The target was a bacterial SRPBCC family protein.

Target sequence: MATLRTHLTIDRPADEVWSVVSDAGNISAWFPMVKTSEAGGGERHCMLDGDVPLDEEIVTNDADLRRFQYRIVGGGVPVESHLGTVDVLEQGGVSLVVYSTEVTPDEVAGTLGPAIEDGLQGLKSYCESRG

Starting minibinder sequence: MKIIYRFILVNKDEKGTTLLKSGKAETLEEVIEKAKEAAREAFKKDPSYAAYAVIYEFVYDEETGKQLKIEEKKEIKIER

Modelled complex:
Amino acid sequence: MATLRTHLTIDRPADEVWSVVSDAGNISAWFPMVKTSEAGGGERHCMLDGDVPLDEEIVTNDADLRRFQYRIVGGGVPVESHLGTVDVLEQGGVSLVVYSTEVTPDEVAGTLGPAIEDGLQGLKSYCESRG
Amino acid sequence: MKIIYRFILVNKDEKGTTLLKSGKAETLEEVIEKAKEAAREAFKKDPSYAAYAVIYEFVYDEETGKQLKIEEKKEIKIER
Repeated sequence: MATLRTHLTIDRPADEVWSVVSDAGNISAWFPMVKTSEAGGGERHCMLDGDVPLDEEIVTNDADLRRFQYRIVGGGVPVESHLGTVDVLEQGGVSLVVYSTEVTPDEVAGTLGPAIEDGLQGLKSYCESRG
Repeated sequence: MKIIYRFILVNKDEKGTTLLKSGKAETLEEVIEKAKEAAREAFKKDPSYAAYAVIYEFVYDEETGKQLKIEEKKEIKIER
């Protein structure tokens, strides 16, 4: 099992950043590589660049904690097990966002690491460009 | 303007399209070479892969960071 974690500061209030993260079906608006996305019934279904399908289960969407967790459960990304976690933490008028992933097999981490870094940067750019 | 090229390396078979690797570079030539290197590594694991690299051009506004354009430039079948 590989453990991945990246973080950055988003210069927007935590509730504003959380409103973007918690809107699971709109991830294609901010996450590079995600062409389309839709969510409903505790599931999220994406089409990635390269026409790679991605099927996910939403595990946690907790507004009190500002924690979003999901699992990859199907599609064309070759994971055996996966848990992604996005935490939005308030620091005064700005947000610290921590994006972590637990994944097997370990070799998939080489692809996922850069992707979650790009995703978090996409979230920052999206949130800060809307204000 | 800032331009980033990305490659998405996939295997295409009867079960569907599977992600093998992705990456990025500042020039088209660099990103294609990275895709070929990724394919060579993938073939070491499974020489039967039907490997395709899809190359995208991403254009960003340097001042705002806003994504202005995404364009699929080409799809390359990579042979062993």

All structures and outcomes here were computed, and none was confirmed by experiment.

## Step 1: I8H

Ile8, on the binder's first strand, rested against the target's Asp49 and Gly50. Should I8H be adopted, the prediction ran, the target would be held far more weakly. The variant could not be placed reliably on the target, so its contacts were unknown. A polar, rigid ring may have fitted poorly where an aliphatic side chain had sat. The starting design remained the parent sequence, the one on which the next variant was built.

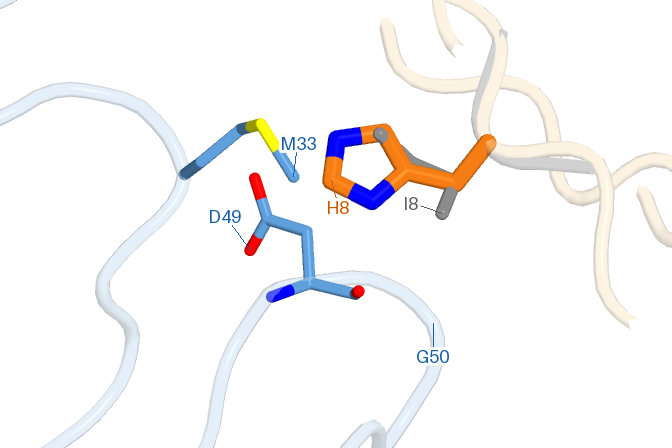
I8H laid onto the parent's pose, with the old side chain gray, the new one orange, and the target's Met33, Asp49 and Gly50 blue. Dashes in these pictures mark polar contacts in a single prediction; some don't hold up in repeat predictions, and the text doesn't count them.

## Step 2: T18S+L19H

On the binder's second strand, Thr18 grazed the target's Gly76, while Leu19 lay against target Val52 and shared a main-chain hydrogen bond with Gly76. For this binder, T18S+L19H was predicted to hinder binding severely. No dependable bound structure emerged. Putting polar histidine beside a hydrophobic valine was a plausible cause, but the substitutions were not tested separately. Both were dropped.

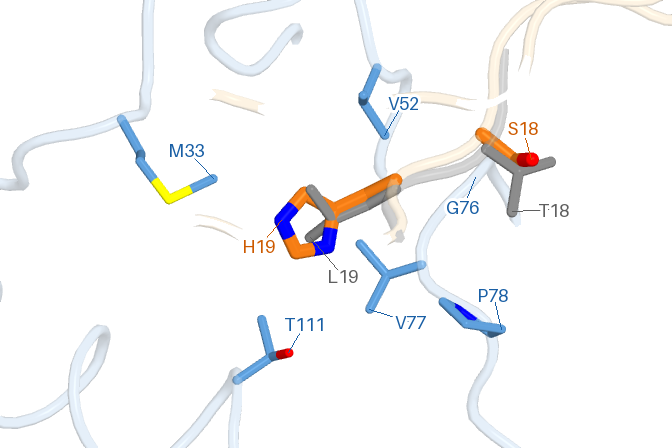
T18S+L19H laid onto the parent's pose, near target Val52, Gly76, Val77 and Pro78.

## Step 3: L19F

L19F put an aromatic ring in place of the same leucine, next to the target's Val52 and Gly76. Upon this substitution, the complex was expected to form far less readily. The binder's placement was again uncertain. Hydrophobicity alone seemed insufficient here, and leucine's smaller, branched shape may have mattered. Leucine stayed.

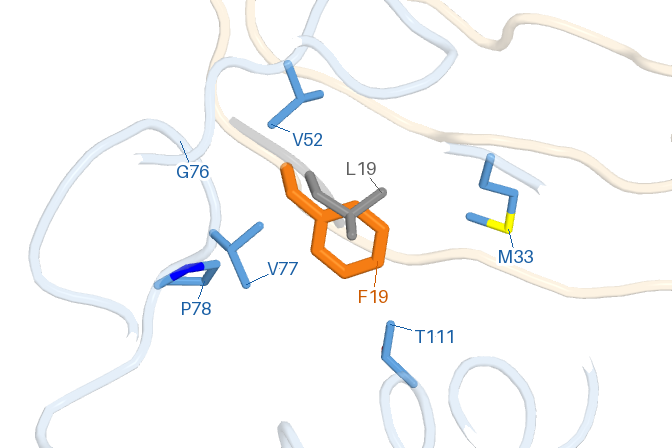
L19F with target Met33, Val52, Gly76 and Thr111.

## Step 4: I8V+S22V

This step shortened the binder's Ile8, beside target Asp49 and Gly50, and replaced its second-strand Ser22, which only brushed target Met33 and Thr111. With I8V+S22V adopted, the target was predicted to be held far more tightly. Val8 kept the same partners, and Val22 settled against the target's Met33. Valine suits strands and offers methionine a nonpolar surface, which could explain the gain, though neither substitution could be credited alone. The pair entered the parent sequence.

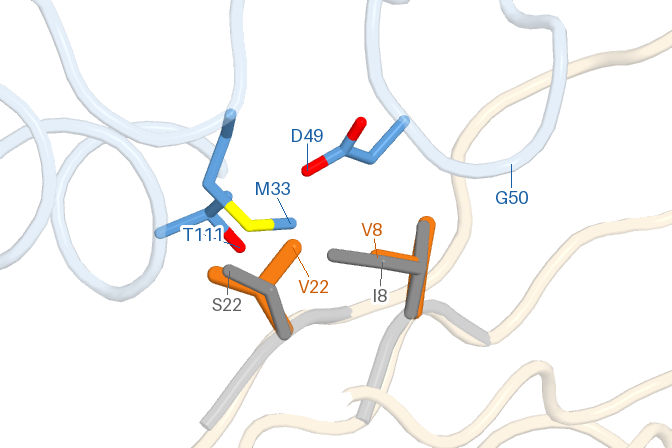
I8V+S22V with target Met33, Asp49, Gly50 and Thr111.

## Step 5: Q67E

Gln67, in a binder loop, made glancing contact with the target's Pro32. For this binder, Q67E was computed to be about binding-neutral. Glutamate touched the proline just as lightly, so its charge probably had little to act on. Elsewhere, binder Leu19 picked up contacts with target Met33 and Thr111, without evident benefit. The substitution was not kept.

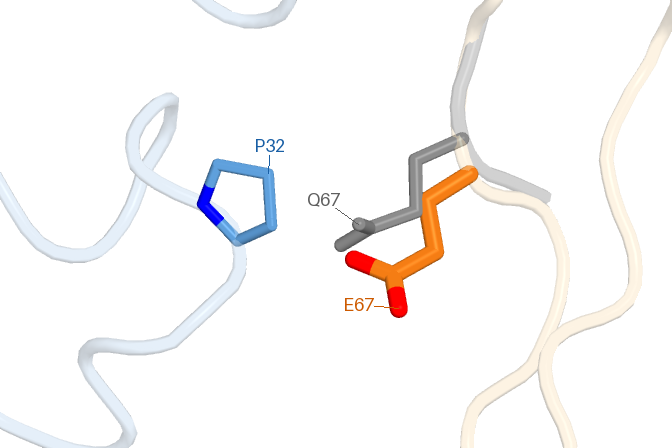
Q67E beside target Pro32.

## Step 6: V8I+V22G

The binder's Val8 sat against target Asp49 and Gly50, and its Val22 against target Met33. Upon V8I+V22G, the complex was predicted to form much less readily. The restored Ile8 met the target's Met33 and Asp49, while Gly22 merely skimmed its Thr111. Binder Leu19 gained contact with that threonine, but binder Gly65 lost a backbone hydrogen bond to target Ser125.

Glycine leaves no side chain to cover a methionine and tends to destabilize strands, so it was a reasonable suspect. Position 8 had changed too, however, and might have shared the blame. Both valines stayed.

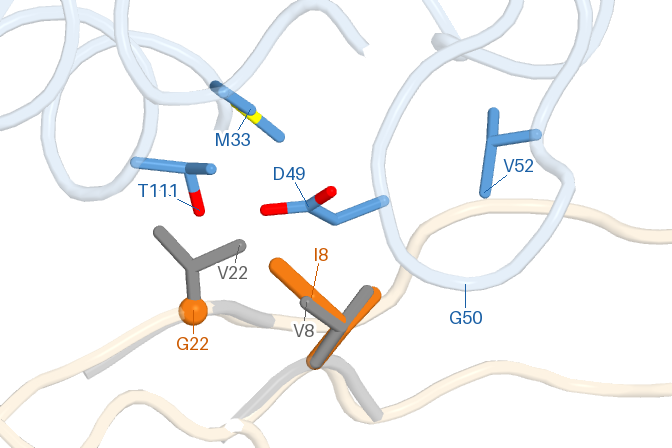
V8I+V22G with target Met33, Asp49, Gly50 and Thr111.

## Step 7: I70K

Ile70, on the binder's fourth strand, had no consistent contact with the target. Were I70K adopted, the target was expected to be held more tightly. Lys70 formed a salt bridge with the target's Asp49 and a hydrogen bond to the backbone of its Pro32. Lysine's long, positively charged side chain apparently reached polar groups that isoleucine could not use. I70K joined the parent sequence.

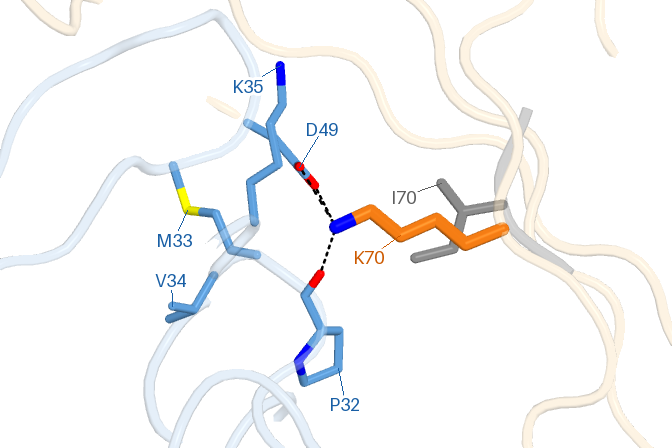
I70K with target Pro32, Met33, Val34, Lys35 and Asp49.

## Step 8: K21G

Lys21, on the binder's second strand, lightly touched the target's Gly110 and Thr111. For this binder, K21G was predicted to help binding. Gly21 retained only a faint contact with the threonine, so the contacts did not explain the gain. Removing a long side chain that had no charged partner may have eased the strand's fit. K21G was carried forward.

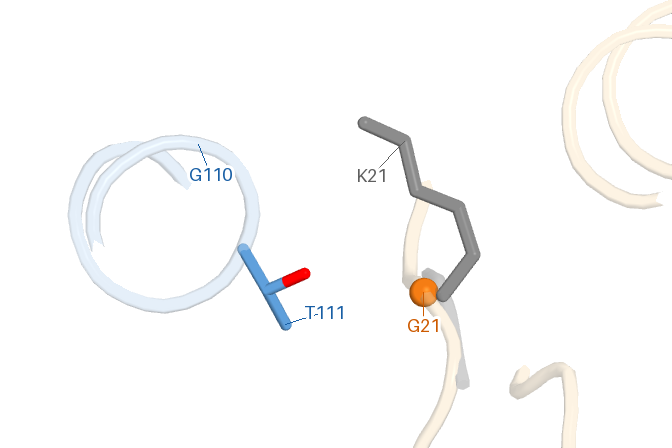
K21G beside target Gly110 and Thr111.

## Step 9: K66S

Lys66, in a binder loop, leaned on Ser129 in a target helix. Upon K66S, the modelled complex formed about as readily. The shorter Ser66 scarcely reached its partner, suggesting that the lysine's contact had been worth little. The parent sequence was unchanged.

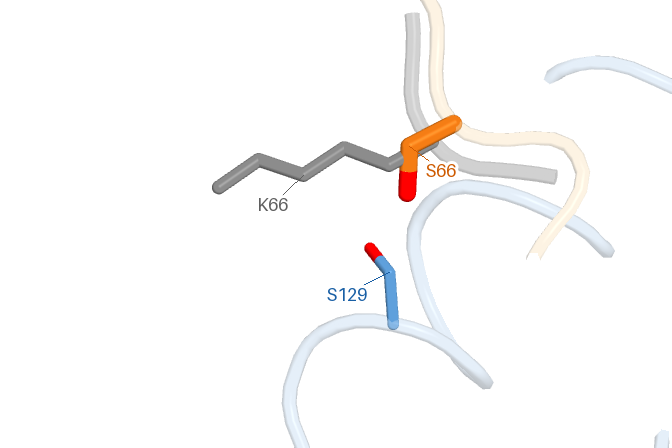
K66S beside target Ser129.

## Step 10: V10N

Val10, on the binder's first strand, lay just within reach of target Gly50 and Val52. Should V10N be adopted, the computation indicated, the target would be held more weakly. This was despite a new hydrogen bond from Asn10 to the backbone of target Gly50. Binder Leu19 also lost its contact with target Val52. A polar group gives up bonds to water when it enters an interface, and the new bond may not have repaid that cost and the lost packing. Valine was retained.

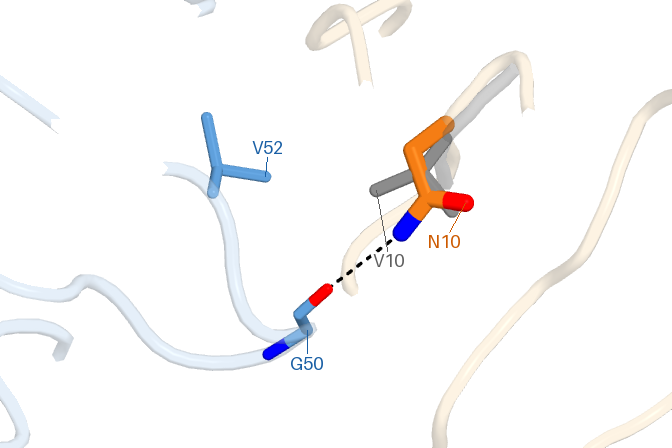
V10N with target Gly50 and Val52.

## Step 11: V54T+F58I

On the binder's third strand, Val54 covered the target's Gly50 and Phe58 lay against its Pro32. For this binder, V54T+F58I was expected to hinder binding. Thr54 only grazed the glycine, and Ile58 made no lasting target contact. The binder's Arg6 and Lys66 also lost their packing against target Pro32 and Ser129, respectively.

New contacts, from binder Val8 and Leu19 to target Met33 and from binder Lys70 to target Asp49, did not compensate. Reduced nonpolar cover over the proline and glycine was a likely cause, though the cost could not be assigned to either substitution. Neither was kept.

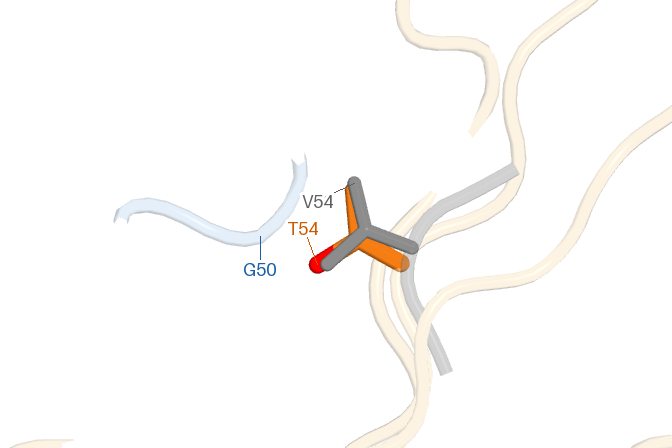
V54T beside target Gly50.

## Step 12: G65S

The binder's loop residue Gly65 hydrogen-bonded through its backbone to target Ser125. Upon G65S, the complex was predicted to form about as readily as before. Ser65 kept only a slight contact in place of that bond, which therefore seemed dispensable. The parent sequence kept glycine.

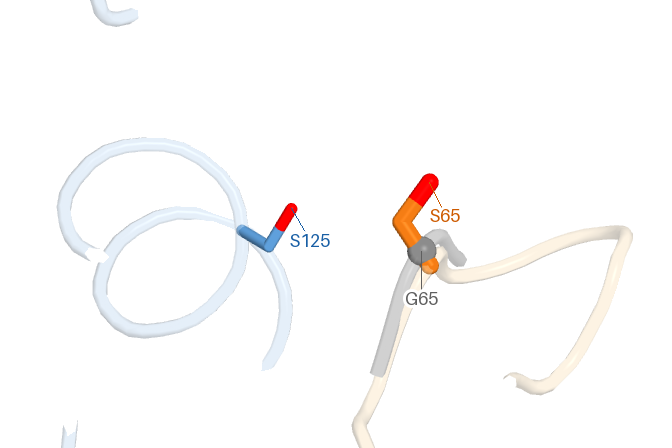
G65S beside target Ser125.

## Step 13: K66A

K66A trimmed the binder's Lys66, which rested on target Ser129, to a methyl side chain. With it adopted, the target was expected to be held about equally tightly. Like serine before it, alanine hardly touched Ser129, reinforcing the inference that this contact contributed little. The substitution was set aside.

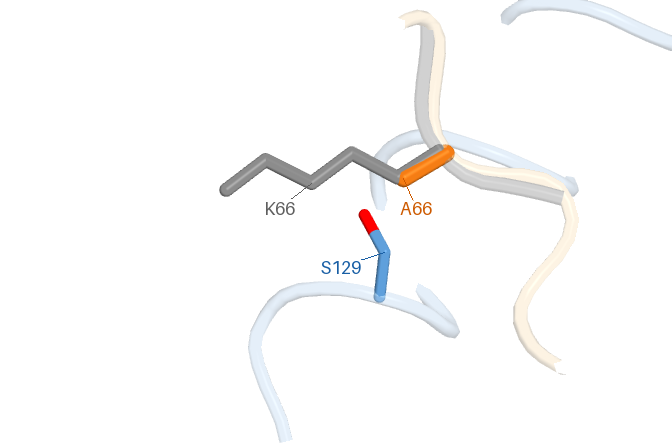
K66A beside target Ser129.

## Step 14: K45T

Lys45, on the binder's helix, made marginal contact with the target's Glu107. For this binder, K45T was essentially binding-neutral in the prediction. Thr45 had no persistent target contact. The opposite charges had not formed a salt bridge, so there was probably little to lose. The parent sequence stood.

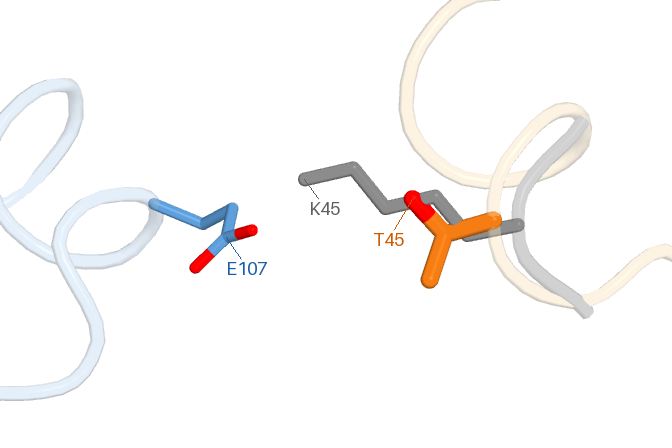
K45T near target Glu107.

## Step 15: L19W

By now the binder's Leu19 nestled among target Val52, Val77 and Thr111, with its main chain still bonded to Gly76. Upon L19W, the complex was computed to form less readily. Trp19 preserved all of those contacts and also reached the target's Leu48, Leu112 and Ala115, but binder Thr17 came away from target Val52. The bulky ring may have made room for itself at the strand's expense. The penalty was milder than phenylalanine's, but the parent sequences differed, so the rings could not be compared directly. L19W was dropped.

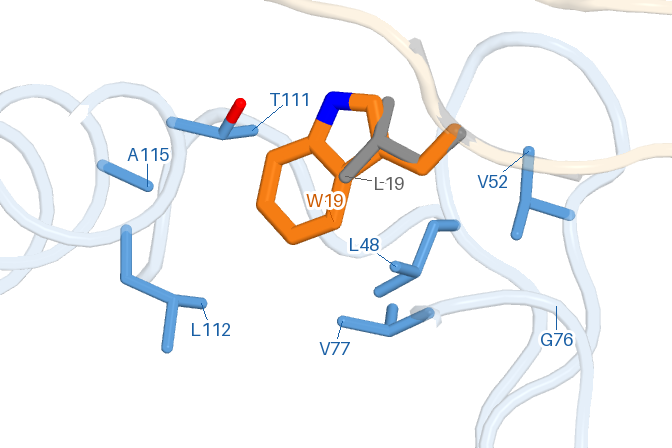
L19W among target Leu48, Val52, Val77, Thr111, Leu112 and Ala115.

## Step 16: L19P

L19P altered both the side chain that met target Val52, Val77 and Thr111 and the backbone that paired with target Gly76. Were it adopted, the target was predicted to be held far more weakly. Pro19 touched the target's Val52, Val77 and Pro78, but the Thr111 contact and the hydrogen bond were gone. Proline lacks a backbone NH and distorts strands, which probably accounted for much of the loss. Leucine remained.

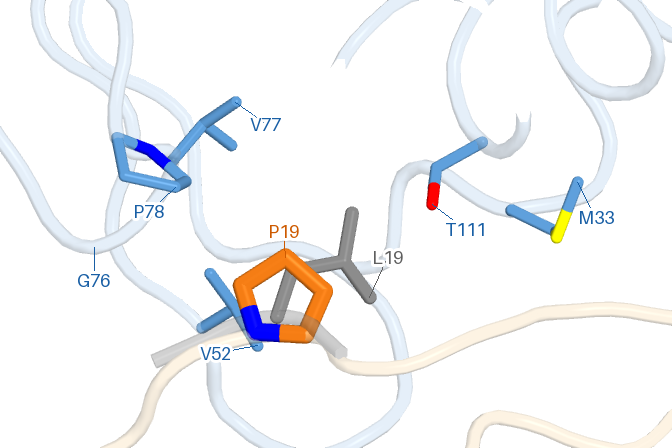
L19P with target Val52, Gly76, Val77, Pro78 and Thr111.

## The resulting design

The best design overall was the parent sequence from step 8, carrying I8V+K21G+S22V+I70K. Its predicted binding was far better than the start's, and its interface was modelled with confidence.

Final sequence: MKIIYRFVLVNKDEKGTTLLGVGKAETLEEVIEKAKEAAREAFKKDPSYAAYAVIYEFVYDEETGKQLKKEEKKEIKIER

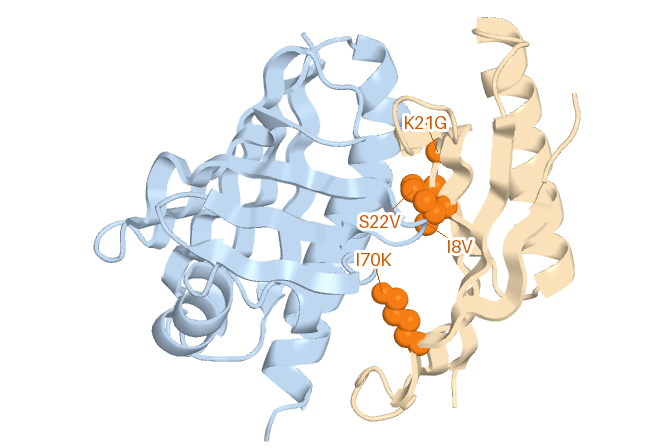
The whole final complex, with the target pale blue, the binder pale orange, and side chains that differ from the start as orange spheres.

## What this target wants

The predictions favored leucine at binder position 19, fitted among target Val52, Val77 and Thr111 with its backbone bonded to Gly76. They also favored valines at binder positions 8 and 22, tested as a pair, the former against target Asp49 and Gly50 and the latter against target Met33 and Thr111. The binder's nonpolar Val10 was best retained, as was the combination of Val54 and Phe58 over target Gly50 and Pro32. Glycine was preferred to lysine at binder position 21.

Among polar contacts, the predictions favored lysine at binder position 70, reaching target Asp49 and the Pro32 backbone. Salt bridges from binder Arg6 and Lys24 to target Asp118, and a hydrogen bond from binder Tyr56 to target Gly50, appeared in both the starting and final designs, though no substitution tested them. The changes tried at binder positions 45, 65, 66 and 67 made little difference.

The predictions argued against aromatic rings or proline at binder position 19, histidine at 8 and asparagine at 10. An added contact or hydrogen bond was no guarantee of better predicted binding when existing nonpolar packing was lost along with it.